# Designing an antibody against an oyster PiggyBac-derived protein

A phenylalanine on a target loop, surrounded by side chains from both antibody chains, is the landmark of this site. The target is a PiggyBac transposable element-derived protein domain-containing protein from oysters (Ostreidae), possibly a single domain of it, and the binder is an antibody Fv. Every statement about binding is inferred from predicted structures, and nothing has been measured.

Target sequence: MDKLESLANTIGGTSGAGQLDRGNGKIVNWSFKGQLMGFEWKYIGICVDQATGETATAVKQSRAGSIEHSMRDLFQRLAARNAL

Starting design: VH: EVQLVESGAEVKKPGASVKVSCKASGYTFTSYSIHWVRQAPGQRLEWMGWIDPDDGDTKYSQKFQDRVTITRDTSASTAYMELSSLRSEDTAIYYCARIGLVEEEDGGYTVKKLKDYWGQGTLVTVSS VL: QSALTQPASVSGSPGQSITISCTGTSSDFENYGSISWFQQHPGKAPKLMLYDVSKRLSGVSSRFSGSKSGNTASLTISGLQAEDEADYYCSSRNEDNILVFGGGTKLTVL

Folding the sequences together gives this model.
């Protein structure tokens, strides 16, 4: 999470993608894309766990928020499956 | 029924601070951003900033960023705008607004339509 | 920061069409469709009329239309009615959700 927060604070542009090693070579692919949703510009964050295929999304007003919230939801899903 | 109700008018001296409240009702407070917009007498609208009440994230106009703080209390469904180091030029009506997509039923299915809701405005007068 | 320029006033007779312009810089008019239009009657809060250049809010008459060419957005009101007499503001919003308002245009219906 600390590495994700640091990375998210440096991300610019209207889309981006990267990877996070969640331990022992287990990779999470993260991405975000900006989209106009009515009056507001929103960021859609998506995180996918390579090992399990679990996926989580979040829609927030910031790039960092979209990645952070989707990643937290992803880890909650992995924990519920004992797949951490 | 969605409503935004602002706190009452205020009279302040130069150098003081003011904190205007915006109490929301009729919807899930954390689901929509709140904007703050002011208007001095006879002048243009000025956007001050927004808050995402879900996590407290904010963005401020460059003009106001050194003096404005926008906060919220989710248990009270209330947003706040505080402006410090007041000057006579800060005399204005201060509005809060919610602008976002709302789901409506139309012929047995759901559609999304953009709606805007505004507080009644709070007059802040700064005079010596 | 960018400034959006509007004429200070425009006027028209009932039944006519009028157009209000809104001119900015290329950064104000980025390709994300960020221009909106607000109407404000005296003593009232603003009301959002159009967003994303040309999209009307629910309940806004089709007499109100929006367009953009280069760094200029336009609000056109056809079939002008007395109730259209108000102040009109354009606004822009960037990808960081920072908003700017134009100077406003007073529409008089004669």
């Amino acid at each position: 999470m600390d590495k994700l927060e640091s990375l998210a604070n440096t991300i610019g542009g209207t889309s981006g993608a990267g990877q996070l090693d969640r331990g022992n070579g287990k990779i999470v692919n993260w991405s975000f894309k900006g989209q106009l949703m009515g009056f507001e510009w929103k960021y859609i964050g998506i995180c996918v766990d390579q090992a399990t295929g679990e996926t989580a999304t979040a829609v927030k007003q910031s790039r960092a928020g979209s990645i952070e919230h989707s990643m937290r939801d992803l880890f909650q899903r992995l924990a519920a499956r004992n797949a951490l | 029924e969605v409503q935004l109700v602002e706190s009452g008018a205020e009279v302040k001296k130069p150098g003081a601070s003011v904190k205007v409240s915006c109490k929301a009702s009729g919807y899930t407070f954390t689901s929509y951003s709140i904007h703050w917009v002011r208007q001095a007498p006879g002048q243009r609208l000025e956007w001050m900033g927004w808050i995402d009440p879900d996590d407290g994230d904010t963005k401020y106009s460059q003009k106001f960023q050194d003096r404005v703080t926008i906060t919220r209390d989710t248990s009270a469904s209330t947003a706040y705008m505080e402006l410090s180091s007041l000057r006579s030029e800060d005399t204005a009506i201060y509005y809060c607004a919610r602008i976002g997509l709302v789901e409506e039923e139309d012929g047995g299915y759901t559609v999304k339509k953009l709606k805007d809701y505004w507080g009644q405005g709070t007059l802040v007068t700064v005079s010596s | 920061q960018s400034a959006l320029t509007q004429p200070a006033s425009v006027s028209g007779s009932p039944g006519q069409s009028i157009t209000i312009s809104c001119t900015g810089t290329s950064s104000d008019f980025e390709n994300y469709g960020s221009i909106s239009w607000f109407q404000q009657h005296p003593g009232k809060a603003p009301k959002l009329m159009l967003y994303d250049v040309s999209k009307r809010l629910s309940g806004v008459s089709s007499r109100f239309s929006g367009s953009k060419s280069g760094n200029t957005a336009s609000l056109t009101i056809s079939g002008l009615q007395a109730e259209d007499e108000a102040d009109y503001y354009c606004s822009s919003r960037n990808e960081d959700n920072i908003l700017v308002f134009g100077g406003g245009t007073k529409l008089t219906v004669l």

Numbering runs sequentially along each chain and follows no antibody scheme. The phenylalanine is target F39. Each mutant is built from and compared with the incumbent, the best design so far.

## Heavy-chain D52E

Heavy-chain D52, in CDR-H2, forms a salt bridge with target K60. What verdict would you give D52E? Favourable: predicted binding goes up, and this mutant becomes the incumbent.

Glutamate keeps the bridge, rests against target K60 and Q61, and hydrogen-bonds to the Q61 backbone. Its extra methylene probably supplies the reach. Elsewhere, light-chain E95 gains a salt bridge with target R63.

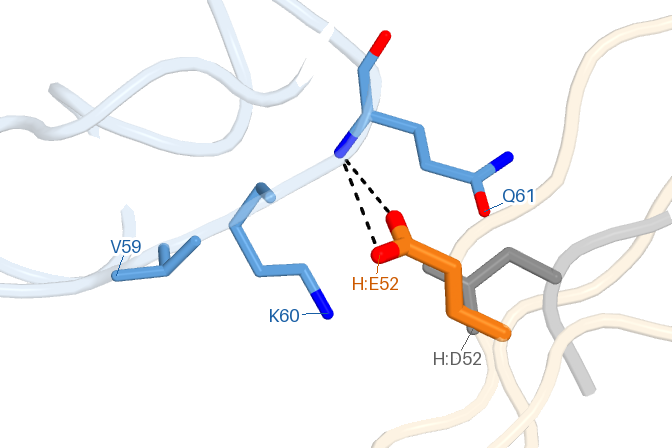
Heavy-chain D52E beside target K60 and Q61, with the old side chain gray, the new one orange and target residues blue. These views use one predicted model apiece and draw its polar contacts as dashes; the description keeps to bonds found in a majority of the models.

## Heavy-chain I99N + L114Y, light-chain E95S

Heavy-chain I99 and L114, in CDR-H3, touch target F39, while light-chain E95 bonds to target Y43 and R63. If these changes were the only difference, would binding stay the same? No, it is predicted to decrease.

N99 and Y114 still reach F39, but light-chain F38 and L99 lose it, and S95 holds R63 by only a hydrogen bond. A disturbed hydrophobic pocket or the lost charge pairing could be responsible.

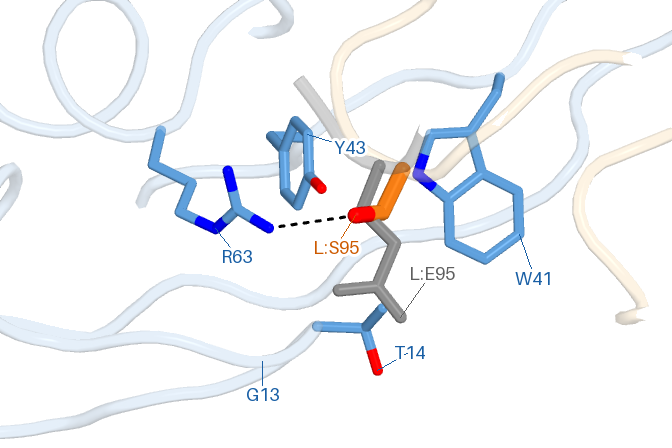
Light-chain E95S near target W41, Y43 and R63.

## Heavy-chain I99A + L101F

Heavy-chain I99 meets target F39, and L101 lies against target M37 and G38. Does this mutant bind more tightly than the incumbent? No, predicted binding is far weaker.

A99 still touches F39, but F101 keeps only M37. Heavy-chain L114 loses F39, and light-chain D96 loses its salt bridge with target R63. Shrinking one side chain while enlarging another may spoil the fit.

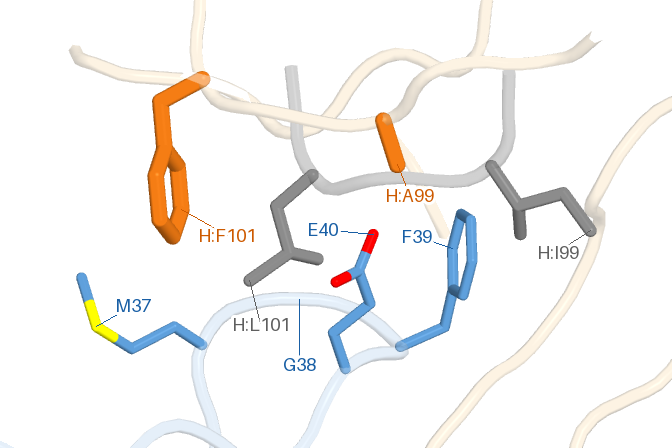
Heavy-chain I99A + L101F beside target M37, G38 and F39.

## Heavy-chain S33N + I99P

Heavy-chain S33, in CDR-H1, hydrogen-bonds to target Q61, and I99 touches target F39. Is this pair expected to increase affinity? No, a decrease is expected.

N33 bonds to target E40 instead and merely rests against Q61, while P99 touches F39 and E40. Proline may constrain CDR-H3 awkwardly, though neither change is tested alone.

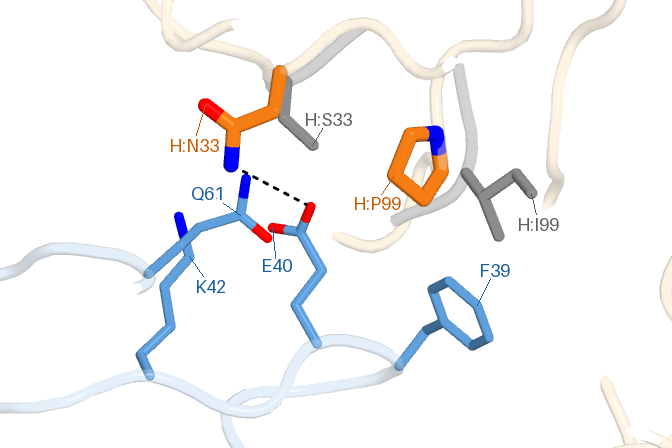
Heavy-chain S33N + I99P near target F39, E40 and Q61.

## Heavy-chain E52K + D55N

Heavy-chain E52 and D55 both form salt bridges with target K60, and D55 also bonds to target H69. Does this mutant retain less affinity than the incumbent? Yes, far less is predicted.

The modelled complex has no reliable arrangement, so new contacts cannot be read. Removing acids and adding a lysine next to K60 plausibly turns attraction into repulsion.

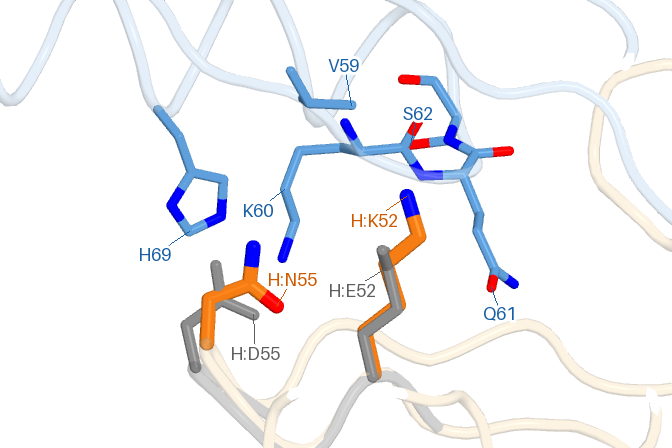
Heavy-chain E52K + D55N laid onto the earlier pose, near target K60 and H69.

## Heavy-chain S33Y

Heavy-chain S33 offers a small hydroxyl-bearing side chain to target Q61. What consequence does S33Y have? Predicted binding becomes much weaker.

The antibody no longer settles into a trustworthy position. Since this is the only change, the likely lesson is that an aromatic ring is too bulky here.

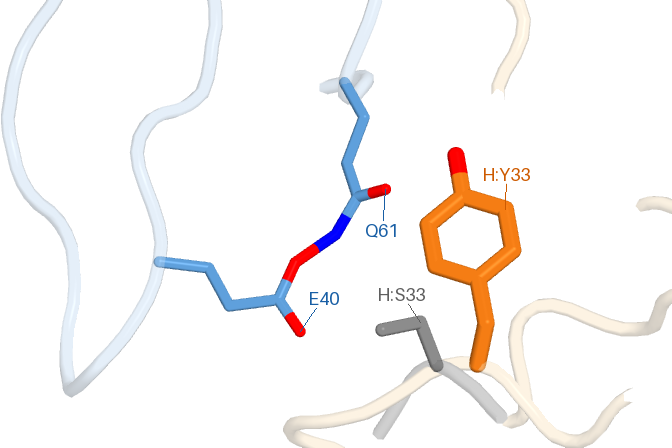
Heavy-chain S33Y beside target E40 and Q61.

## Heavy-chain E52H

Heavy-chain E52 engages both target K60 and Q61. How would you judge a histidine here? Very unfavourably: predicted binding drops sharply.

H52 touches and hydrogen-bonds to Q61 but loses K60 entirely. This suggests that a hydrogen bond cannot stand in for a negative charge reaching the lysine.

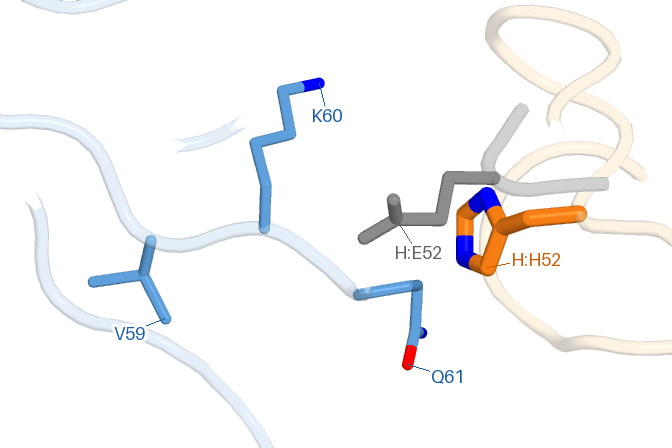
Heavy-chain E52H beside target K60 and Q61.

## Heavy-chain E52D + D116S, light-chain N94D

Heavy-chain E52 spans target K60 and Q61, whereas heavy-chain D116 and light-chain N94 have no lasting target contact. With only these differences, would binding hold steady? No, it is predicted to fall a long way.

D52 keeps the salt bridge but gives up Q61, consistent with length mattering alongside charge. S116 and D94 remain out of contact, though they may contribute by altering their loops.

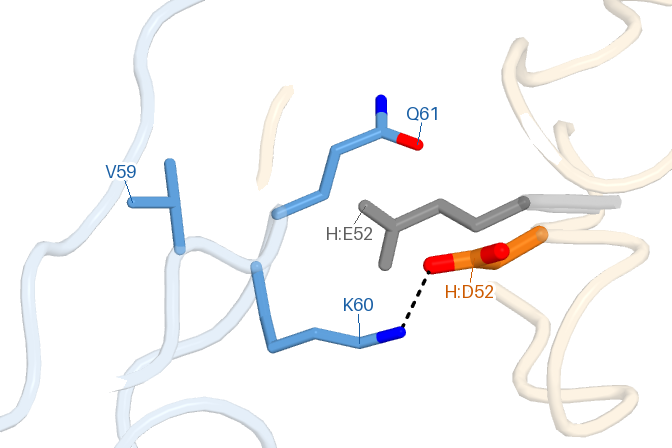
Heavy-chain E52D beside target K60 and Q61.

## Light-chain G33Y + L99M

Light-chain G33, in CDR-L1, makes no consistent target contact, and L99, in CDR-L3, touches target F39. Does this mutant bind more tightly? No, modelled binding is weaker.

Y33 reaches target W41 and M99 keeps F39, so the contacts do not explain the decline.

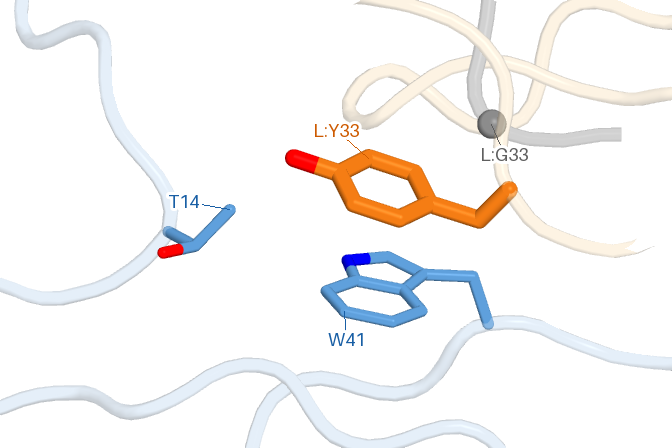
Light-chain G33Y near target T14 and W41.

## Light-chain R93M + E95F

In CDR-L3, light-chain R93 bonds to the target F39 backbone and touches target E40 and W41. Light-chain E95 pairs with target R63 and bonds through its backbone to target Y43. Should affinity increase? Yes, an increase is expected, and this mutant becomes the incumbent.

M93 lies against F39, while F95 covers target G13, T14 and W41 and keeps the Y43 bond. Added nonpolar contact seems to outweigh the lost polar interactions, although the credit belongs to the pair.

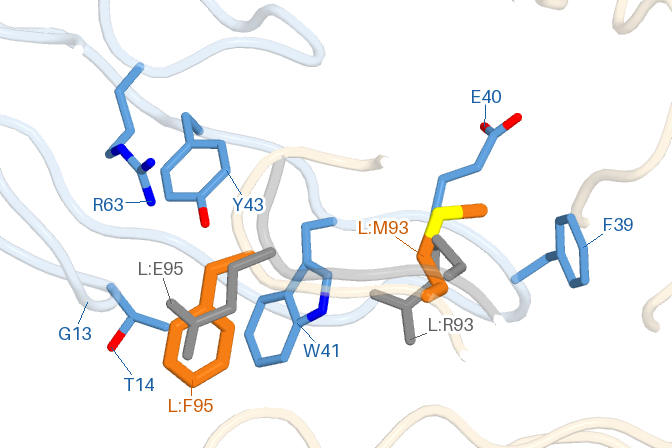
Light-chain R93M + E95F near target T14, F39, W41 and R63.

## Heavy-chain S33G + D55N + D57E

Heavy-chain S33 now bonds to target E40 and Q61. Heavy-chain D55 and D57 pair with target K60, and D55 also holds target H69. Does this mutant retain less affinity? Yes, much less in the prediction.

G33 bonds to E40 through its backbone, N55 turns to target S62, and E57 only grazes the target. Even heavy-chain E52 loses K60, so the breakup of this acidic cluster is a likely cause.

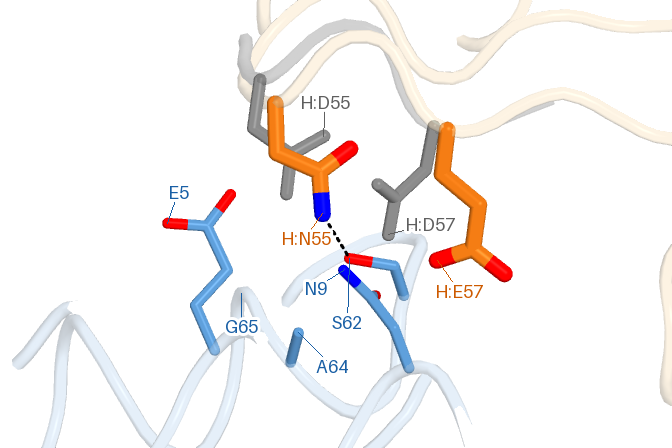
Heavy-chain D55N + D57E near target N9 and S62, with the old binder laid onto the new pose.

## Light-chain S34G

Light-chain S34, in CDR-L1, leans against target L36. What does removing its side chain do? Predicted binding is about the same, and the incumbent stays.

G34 only brushes L36, suggesting that the serine's contact contributes little.

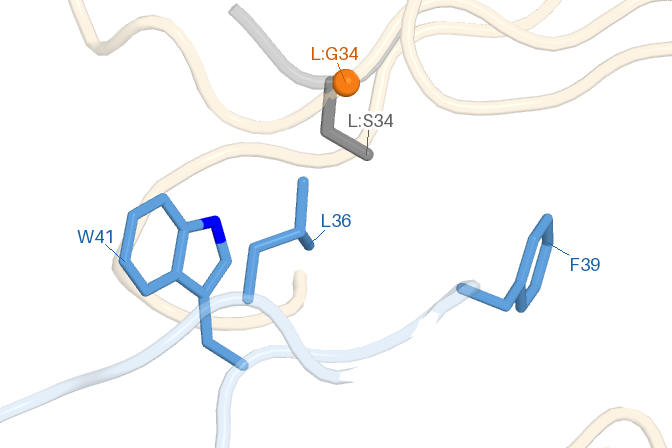
Light-chain S34G near target L36, F39 and W41.

## Heavy-chain S33T, light-chain L99F

Heavy-chain S33 bonds to target E40 and Q61, and light-chain L99 borders target F39. What is your verdict on this pair? Unfavourable: computed binding goes down.

T33 keeps only Q61, and heavy-chain H35 also loses its hydrogen bond to E40. F99 still touches F39 but may crowd the pocket; the two effects cannot be separated.

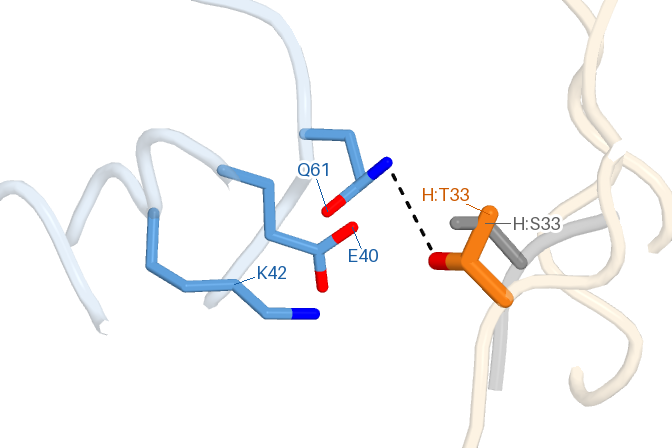
Heavy-chain S33T beside target E40 and Q61.

## Light-chain Y51D + D96N

Light-chain Y51, in the framework, touches target G38, and D96 forms a salt bridge with target R63. Would binding remain the same with just these changes? Yes, it is predicted to stay about level, so the incumbent is kept.

D51 makes only glancing contact, and N96 hydrogen-bonds to R63. Neither the ring nor this charge appears essential.

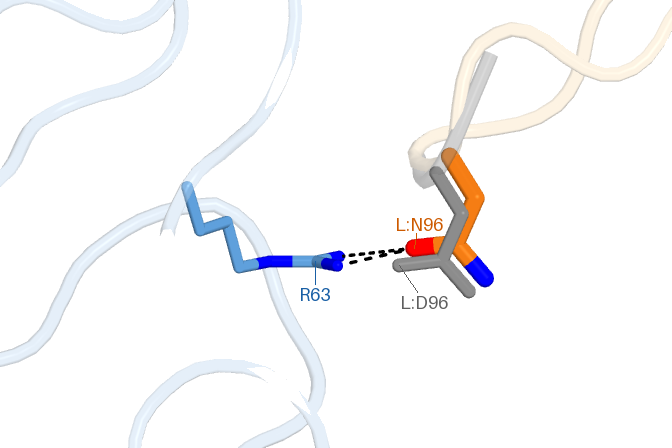
Light-chain D96N beside target R63.

## Heavy-chain S33T, light-chain G33N + N97G

Heavy-chain S33 bonds to target E40 and Q61, and light-chain G33 has no stable contact. Light-chain N97 touches target W41 and bonds to the W41 and Q61 backbones. Does this mutant bind more tightly? Yes, it is predicted to, and it becomes the incumbent.

T33 keeps Q61, light-chain N33 and G97 make no persistent contact, and light-chain M93 shifts from target F39 to E40 and W41. These contacts do not readily explain the gain. S33T also appears in a weaker-ranked mutant, so it cannot simply take the credit.

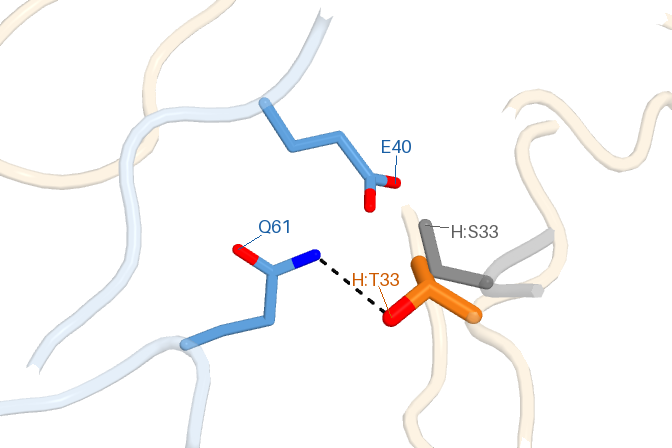
Heavy-chain S33T with target E40 and Q61.

## Heavy-chain H35R + L114I, light-chain F95L

Heavy-chain H35 bonds to target E40, heavy-chain L114 touches target G38 and F39, and light-chain F95 covers target T14 and W41. Is higher affinity expected? No, a large decrease is expected.

R35 gains a salt bridge with E40 and touches F39, I114 loses F39, and L95 keeps the same partners. The long arginine may intrude on the pocket, but any of the changes could contribute.

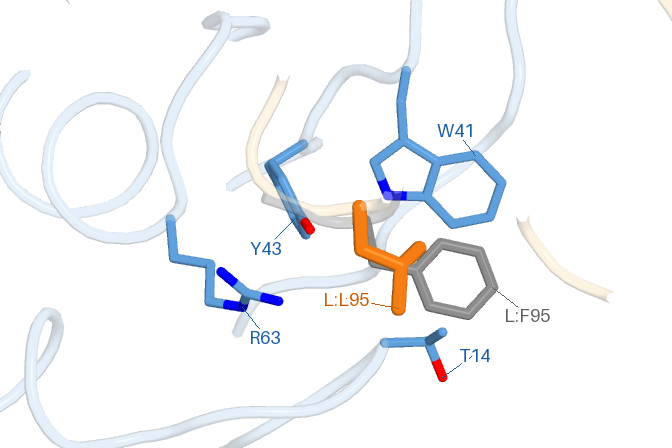
Light-chain F95L near target T14, W41 and Y43.

## Light-chain S34D + S36I + N94Y

Light-chain S34 touches target L36, S36 touches target F39, and N94 skims target W41. Is affinity lower than the incumbent's? Yes, it is predicted to be far lower.

No dependable binding arrangement emerges. A charge beside L36 or extra bulk near F39 and W41 might be responsible, but there are no contacts to confirm it.

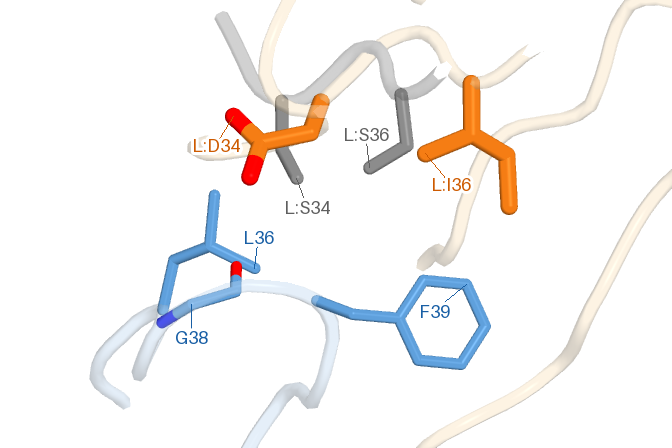
Light-chain S34D + S36I near target L36, G38 and F39.

## Heavy-chain D55L + I99H

Heavy-chain D55 engages target K60 and H69, and I99 adjoins target F39. What follows from changing both? Modelled binding becomes far weaker.

L55 touches H69 but loses the salt bridge and hydrogen bond. H99 keeps F39, while heavy-chain L114 loses it. Both the acidic cluster and the hydrophobic pocket probably suffer.

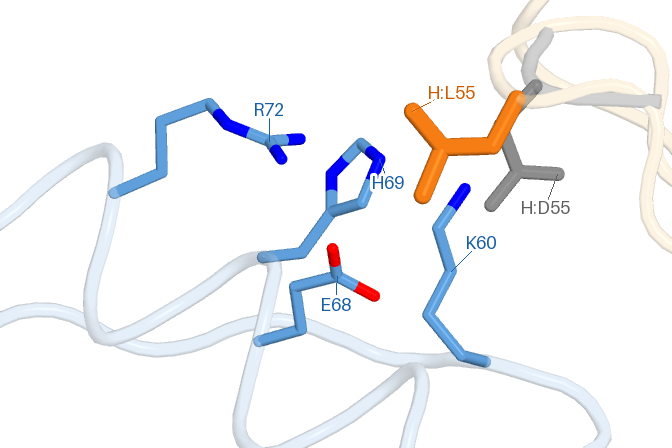
Heavy-chain D55L near target K60 and H69.

## What this target wants

The best design carries heavy-chain S33T + D52E and light-chain G33N + R93M + E95F + N97G. Its modelled interface is confident, and it is predicted to bind far better than the starting design.

Final design: VH: EVQLVESGAEVKKPGASVKVSCKASGYTFTSYTIHWVRQAPGQRLEWMGWIEPDDGDTKYSQKFQDRVTITRDTSASTAYMELSSLRSEDTAIYYCARIGLVEEEDGGYTVKKLKDYWGQGTLVTVSS VL: QSALTQPASVSGSPGQSITISCTGTSSDFENYNSISWFQQHPGKAPKLMLYDVSKRLSGVSSRFSGSKSGNTASLTISGLQAEDEADYYCSSMNFDGILVFGGGTKLTVL

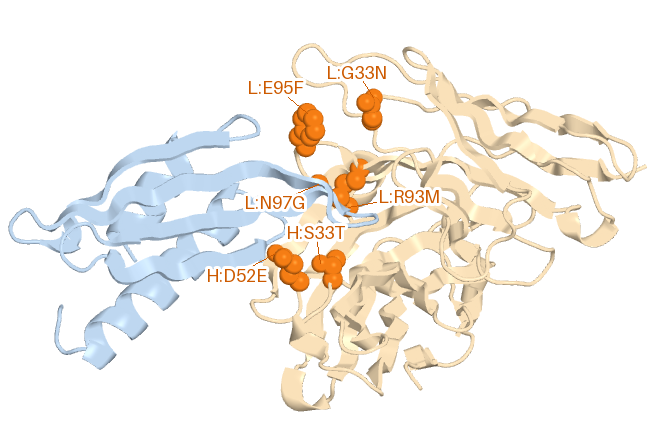
The final complex, with the target pale blue, the binder pale orange and side chains that differ from the start as orange spheres.

Around target K60, the predictions favor acids: heavy-chain E52, long enough to reach target Q61 too, supported by D54 and D55. Beside Q61, they favor a small serine or threonine at heavy-chain 33.

Around target M37, G38 and F39, they favor keeping heavy-chain I99, L101 and L114 and light-chain L99. Every mutant altering these aliphatic residues fares worse, though each carries more than one change. Near target W41, they favor the nonpolar pair of light-chain M93 and F95, while light-chain 34, 51 and 96 tolerate the changes seen in the neutral mutants.

The predictions argue against stripping negative charge from around K60, placing a large ring at heavy-chain 33, or reshaping the F39 pocket, even when doing so adds a new contact.